Q: The site on this bacterial ACT domain-containing protein is rich in lysine and arginine, whose charged tips sit on long, flexible hydrocarbon stems. How does a 92-residue minibinder get a grip on such a surface?

The target is: MYQVKEEFELYVITPNEPGILGRVLSTLANAGVNLIALWAYADGDRGIFHLITSNNPLAQKCLKSLGYKVRLQKVITCEIGDRVGAGAEIGALLGNAAIDIHYCYGTSAGLGKALLVFKTNRHKKALQTLQ

The starting binder is: GKLSFDVVKEDGSWMVKVIWRPDGDEDDEDSDGDDNAVQFGYEADSKAAAERLYKKLTKLKDVDFKSPEAAQDALEALYAEFLAEEAARAAQ

Backbone model:
């Protein structure tokens, strides 16, 4: 039904300070790592980044060299087309399957494609539900 | 949660891959810990260095970590010791 797969997201913990977003993104760009999806926010004294990248090993290496804590976490990624209501369909399918979504983020390239990233309590069931 | 360890070679680099899995999955009897697993990677300059790193990190194999943050802190401390030991070895 949808193009869905398990992937690893980078979870990055940084100081919460002005310019931190630019520093993280510039570091990745200078290393030649493309960002596929990004979710970033402050959590008290910390900056938190959730990243889908084109090269997780290189991204990890570069960000660790700056002193940041980096780890990989399993998520589900789901490609959706430029179709009104696709996100609502996915939400309904996961909800009807009683799958708890801990968080969701995504990106749109404006080219008729978008990628949604889900952290759930049941990734295998989510794959079965959306495939 | 407990740690598991594996020596791997990825993209020409030797490393120890460490996976933290939370205790018990209460949401689904069919789910495994992999859904909430957290993965760490620690590089070594050679297969022999990776085996030495493996021995050092597996000192944590029986420790129950309540969070991936706690596991990461302990692993980072051992990795720093490993790097210092490797630098001393290279100076021989």
């Amino acid at each position: 039904m949808y193009q869905v797969k398990e992937e690893f997201e980078l979870y990055v913990i940084t100081p919460n300070e002005p310019g931190i977003l630019g520093r993280v993104l510039s570091t990745l760009a200078n290393a030649g790592v493309n960002l596929i999806a990004l979710w970033a926010y402050a959590d008290g004294d910390r900056g938190i980044f959730h990243l889908i990248t084109s090269n997780n090993p290189l991204a990890q290496k570069c960000l660790k060299s700056l002193g940041y804590k980096v780890r990989l976490q399993k998520v589900i990624t789901c490609e959706i087309g430029d179709r009104v209501g696709a996100g609502a369909e996915i939400g309904a399918l996961l909800g009807n399957a009683a799958i708890d979504i801990h968080y969701c983020y995504g990106t749109s390239a404006g080219l008729g494609k978008a990628l949604l990233v889900f952290k759930t309590n049941r990734h295998k069931k989510a794959l079965q539900t959306l495939q | 949660g407990k740690l598991s360890f594996d020596v791997v070679k990825e993209d020409g680099s030797w490393m120890v891959k460490v996976i933290w899995r939370p205790d018990g999955d209460e949401d689904d009897e069919d789910s495994d810990g992999d859904d909430n697993a957290v993965q760490f990677g620690y590089e070594a300059d050679s297969k022999a260095a990776a085996e030495r790193l493996y021995k050092k990190l597996t000192k944590l194999k029986d420790v129950d970590f309540k969070s991936p943050e706690a596991a990461q802190d302990a692993l980072e401390a051992l990795y720093a010791e490993f790097l210092a030991e490797e630098a001393a070895r290279a100076a021989q």

A: Salt bridges, hydrogen bonds and nonpolar packing are all options. Every structure and outcome here comes from computational prediction, with no binding measured. Each design is compared with the parent, the best sequence up to that point, and substitutions are always in the binder.

Q: Binder Asp32 forms a salt bridge from a loop to target Lys124. What does D32Y do?

A: Predicted binding is about the same. Tyr32 finds no lasting partner, while binder Glu10 picks up target Pro57. The bridge appears dispensable, and the start remains the parent.

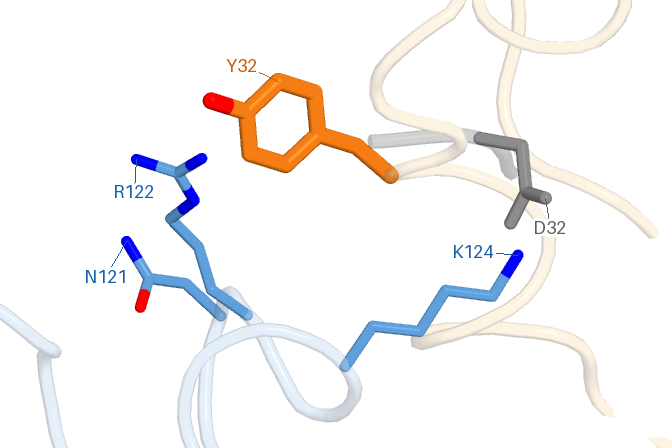
D32Y near target Asn121, Arg122 and Lys124, with the old side chain gray, the new one orange and target residues blue. Each close-up shows one of several predicted models, with close polar atoms joined by dashes; only those that persist from model to model count as bonds in the text.

Q: Phe40, in the binder's third strand, rests against target Arg71. What about F40E?

A: It scores below the parent, and the binder cannot be placed reliably. Although glutamate complements arginine's charge, the ring's packing is probably worth more here.

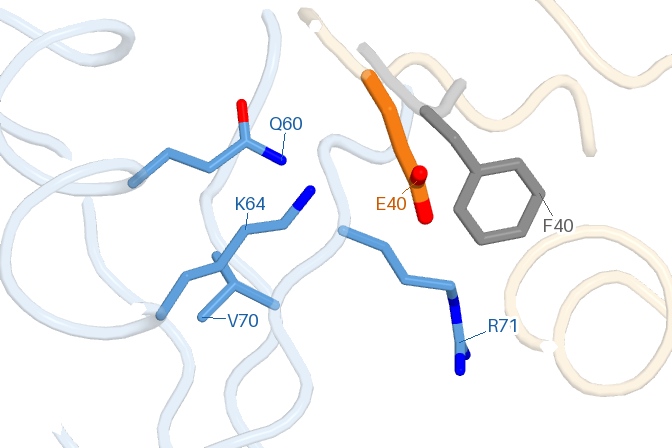
F40E with target Gln60, Lys64, Val70 and Arg71.

Q: And D28W, at a loop aspartate that only grazes target Arg122?

A: The prediction hardly moves. Trp28 makes no persistent contact, which suggests this position lies outside the working interface.

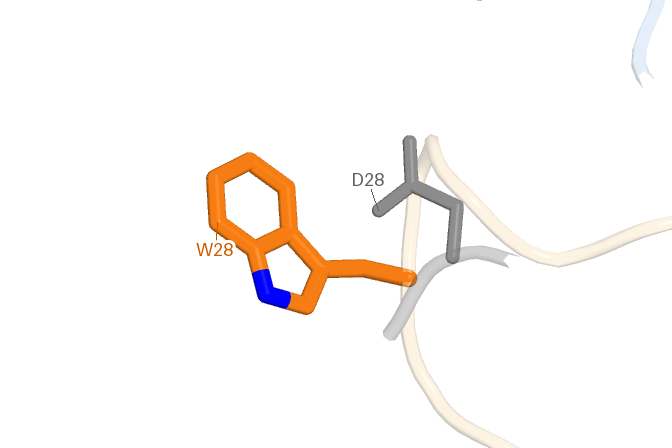
D28W, with the old binder laid onto the new pose and no target residue near enough to draw.

Q: Binder Tyr42, in the third strand, just brushes target Lys64. How does Y42E fare?

A: It scores level with the parent. Glu42 forms a salt bridge with Lys64, and binder Asp28 another with target Arg122. Exposed charge pairs may do little more than repay the cost of shedding water.

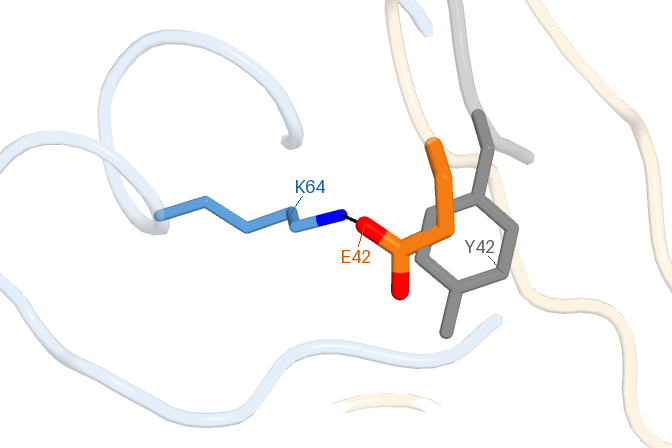
Y42E beside target Lys64.

Q: E69Y replaces a glutamate in the binder's second helix that pairs with target Arg71. What follows?

A: Neither a predicted gain nor a loss. The binder adopts a different pose, with Tyr69 against target Phe8, Pro57 and Leu72. New packing may offset the lost bridge, though the shift makes that hard to judge.

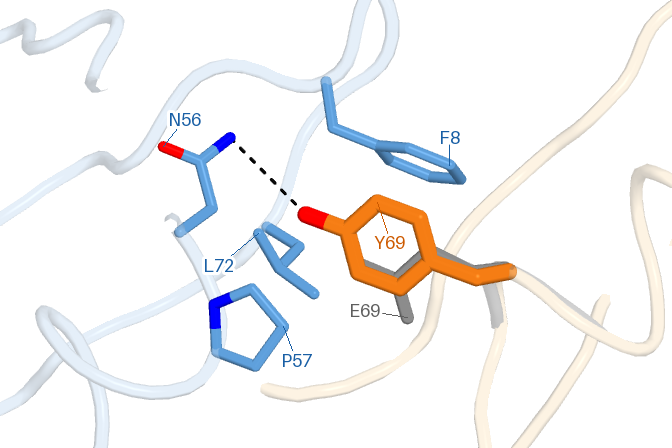
E69Y, with the old binder laid onto the new pose, among target Phe8, Asn56, Pro57 and Leu72.

Q: Glu43, in the binder's third strand, scarcely reaches target Lys61. What comes of E43F?

A: A large predicted gain, and this design becomes the parent. Phe43 lies against Gln60 and Lys61 on a target helix, where the ring plausibly covers their hydrocarbon stems. Binder Ser13 now hydrogen-bonds to Lys61, binder Tyr42 leans on target Lys64, and the backbone hydrogen bond of binder Gly41 moves from Lys64 to Gln60.

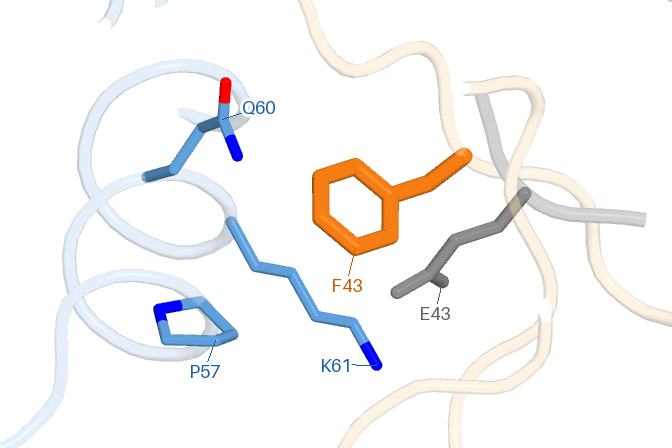
E43F with target Pro57, Gln60 and Lys61.

Q: Binder Gln39, on the same strand, contacts target Phe8 and Leu72 and shares a backbone hydrogen bond with Leu72. What about Q39M?

A: Predicted binding is weaker. Met39 keeps both interactions with Leu72 but loses Phe8, which may explain the drop.

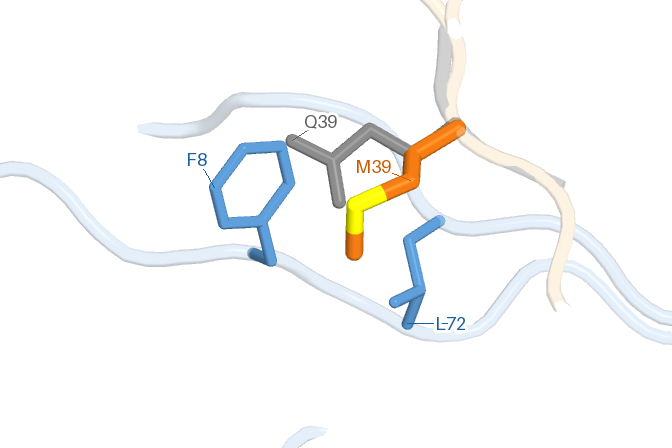
Q39M with target Phe8 and Leu72.

Q: F43H swaps the ring lying on target Gln60 and Lys61 for another. How does it compare?

A: It is expected to be a weaker binder. His43 retains only Lys61, so a smaller, more polar ring seems to cover the helix less well.

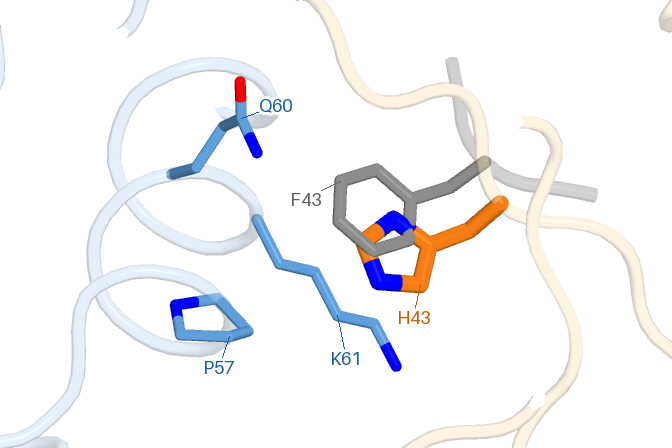
F43H beside target Pro57, Gln60 and Lys61.

Q: Glu76, in the binder's second helix, makes a salt bridge with target Lys64. What does E76D change?

A: Very little in predicted binding. Asp76 bridges to both target Lys64 and Lys69, binder Asp34 pairs with target Lys74, and binder Glu10 meets target Pro57. Again, extra charge pairs seem to add little, and the parent keeps Glu76.

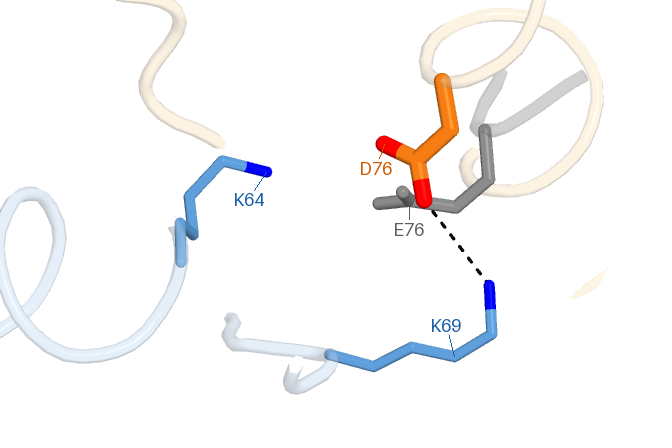
E76D with target Lys64 and Lys69.

Q: And Q39E, which puts a charge where the glutamine meets target Phe8 and Leu72?

A: It scores alongside the parent. Glu39 gives up packing against Leu72 but keeps the backbone bond and Phe8, consistent with Phe8 being the more important side-chain contact.

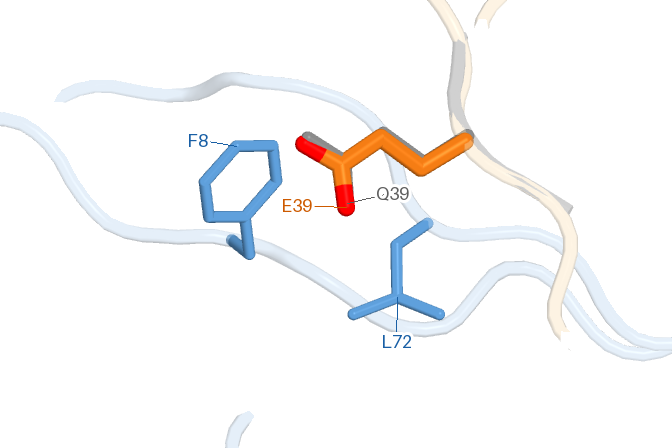
Q39E beside target Phe8 and Leu72.

Q: Ser13, in the binder's second strand, hydrogen-bonds to target Lys61. What happens with S13L?

A: This design is predicted to bind better and takes over as parent. Leu13 nestles against target Pro57, Leu58 and Lys61, and binder Phe43 now reaches Pro57 too. A continuous nonpolar patch probably outweighs an exposed hydrogen bond.

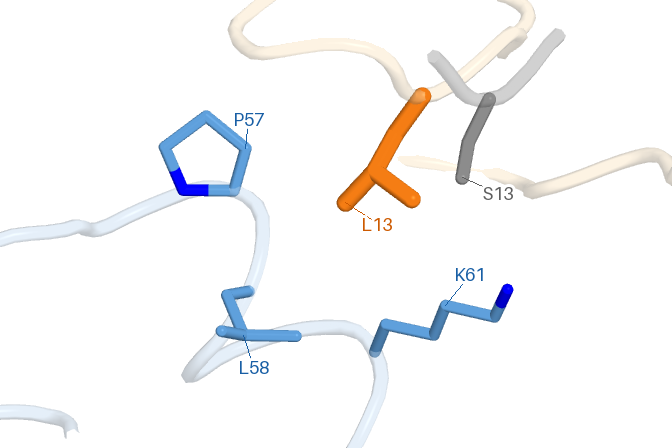
S13L with target Pro57, Leu58 and Lys61.

Q: Binder Gln39 still sits on target Phe8 and Leu72. How does Q39I do?

A: Predicted binding is essentially unchanged. Ile39 preserves both contacts and the backbone bond, so the glutamine's amide appears unnecessary.

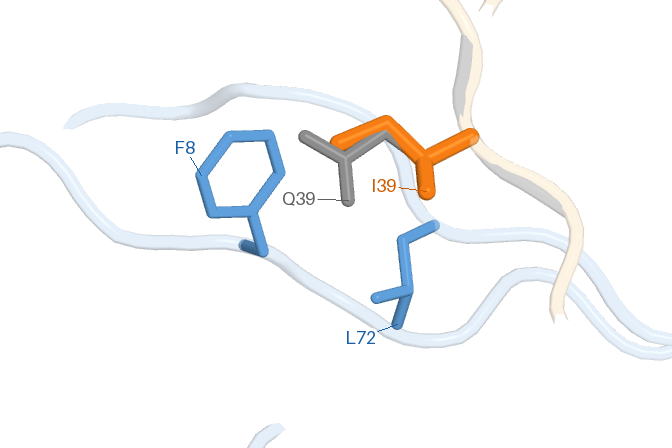
Q39I with target Phe8 and Leu72.

Q: Pro68, in the binder's second helix, has only glancing contact with target Arg71. What about P68R?

A: It scores far below the parent, and no dependable pose emerges. Repulsion from Arg71 or the loss of proline's local rigidity could be responsible, but there are no contacts to settle it.

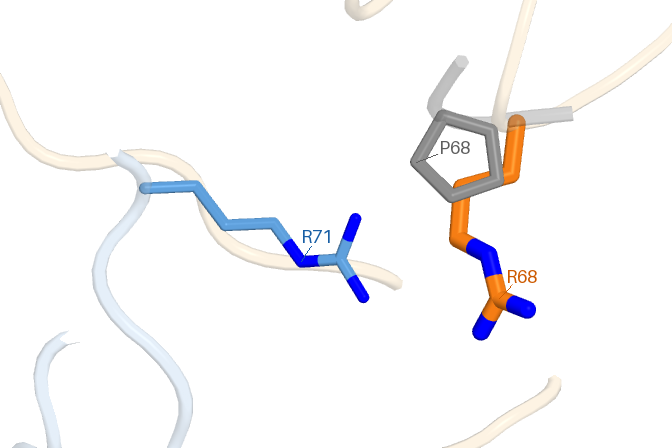
P68R near target Arg71.

Q: D11A trims a loop aspartate that skims target Asn55 and Pro57. What is the result?

A: Predicted binding is stronger, so Ala11 joins Leu13 and Phe43 in the parent. Its methyl group settles against Pro57, whose nonpolar ring likely suits it better than a carboxylate.

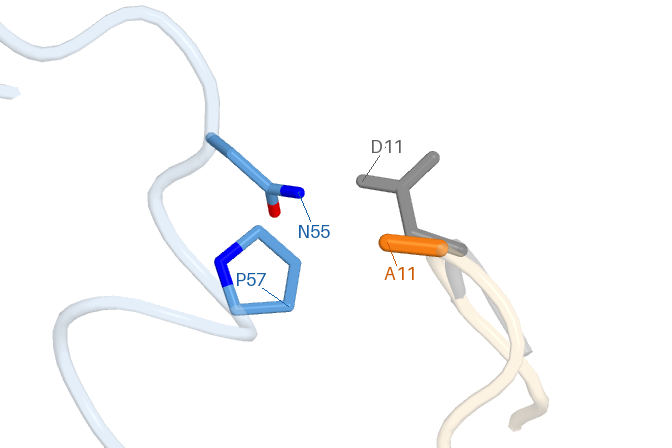
D11A with target Asn55 and Pro57.

Q: Binder Phe43 now spans target Pro57, Gln60 and Lys61. What does F43V do?

A: It brings a predicted loss. Val43 reaches only Lys61, while binder Glu10 loses Pro57 and binder Leu13 loses Lys61. Binder Met15 gains Pro57 and the binder's Gly41 backbone bonds to target Lys64, without making up the difference. Position 43 seems to need reach as well as nonpolar character.

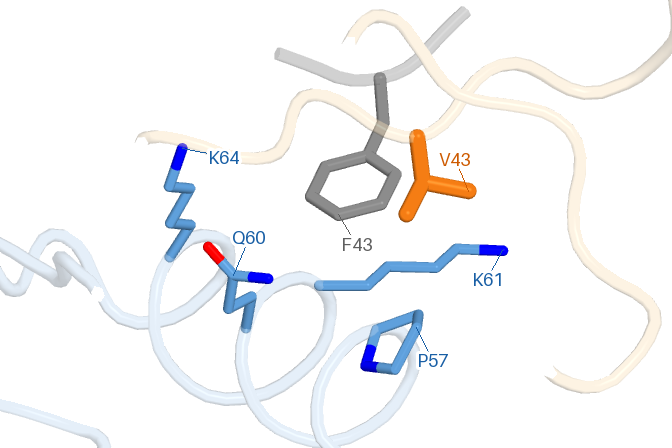
F43V among target Pro57, Gln60, Lys61 and Lys64.

Q: Glu10, in the binder's first strand, lies against target Pro57. And E10W?

A: That design is predicted to bind far worse. Trp10 touches target Asn56 as well as Pro57, so the contacts do not explain the loss. Its bulk might strain the neighboring packing.

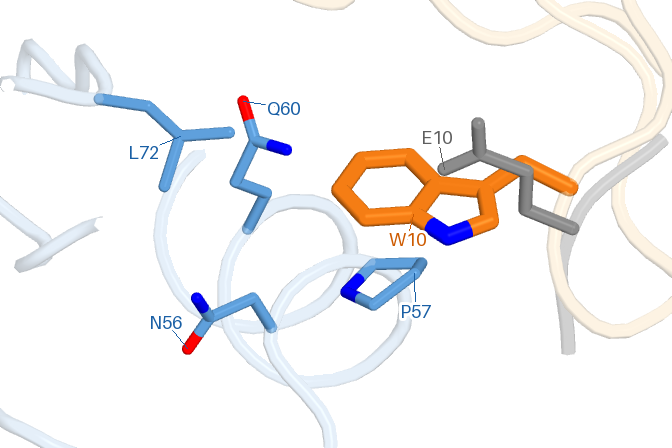
E10W with target Asn56, Pro57, Gln60 and Leu72.

Q: A37W enlarges a loop alanine at the fringe of target Leu72, Gln73 and Lys74. How does it fare?

A: It scores about even with the parent. Trp37 stays just as marginal, presumably finding no surface to settle on, and binder Asp34 comes near the like charge of target Glu6.

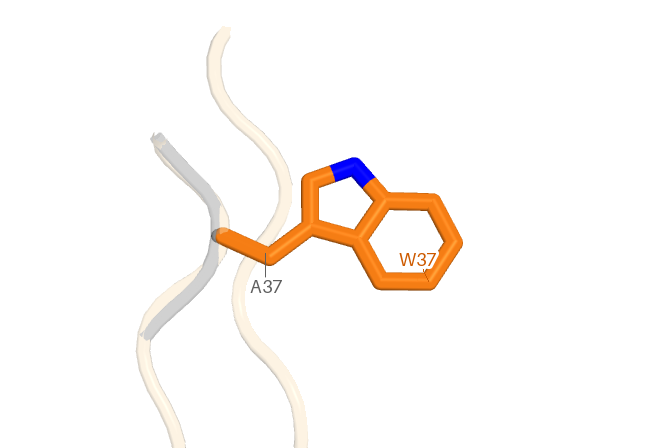
A37W, with no target residue close enough to draw.

Q: What about Q39V, shortening the side chain that meets target Phe8 and Leu72?

A: The prediction holds steady. Val39 keeps both contacts and the backbone bond. Every tolerated substitution here retains Phe8 and methionine does not, which suggests that this contact matters more than polarity.

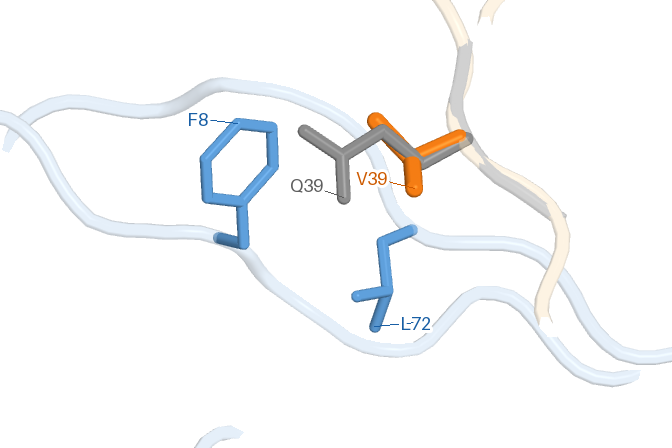
Q39V beside target Phe8 and Leu72.

Q: Ser31, in a binder loop, has no stable contact with the target. What does S31E do?

A: It makes no real difference to predicted binding. Glu31 finds no partner either, so simply adding negative charge near a basic surface appears insufficient.

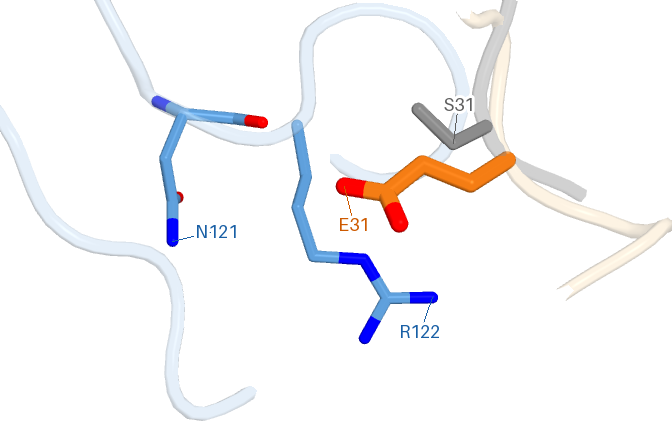
S31E near target Asn121 and Arg122.

Q: Which design comes out best overall?

A: The one carrying D11A+S13L+E43F. It is expected to be a far stronger binder than the start, and its interface is modelled with confidence.

Its sequence is: GKLSFDVVKEAGLWMVKVIWRPDGDEDDEDSDGDDNAVQFGYFADSKAAAERLYKKLTKLKDVDFKSPEAAQDALEALYAEFLAEEAARAAQ

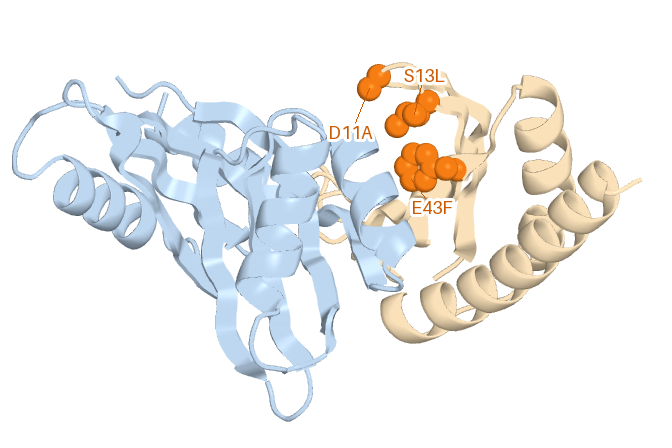
The whole final complex, with the target pale blue, the binder pale orange and the side chains that differ from the start as orange spheres.

Q: So what does this target want from a binder?

A: The predictions favor fitted nonpolar cover over target Pro57, Leu58, Gln60 and Lys61. On the binder, that means phenylalanine at 43, leucine at 13 and a small alanine at 11.

They also favor keeping the binder's third strand in place, with Phe40 on target Arg71 and position 39 bonded to the backbone of target Leu72 while touching target Phe8. Glutamine, glutamate, isoleucine and valine all serve at 39. Binder Glu69, Asp73 and Glu76 pair with target Arg71, Lys69 and Lys64 respectively, but additional salt bridges bring no predicted gain, nor do the loop substitutions at 28, 31, 32 and 37.

The choices to avoid in the binder, by these predictions, are histidine, valine or glutamate at 43, glutamate at 40, methionine at 39 and especially tryptophan at 10 or arginine at 68.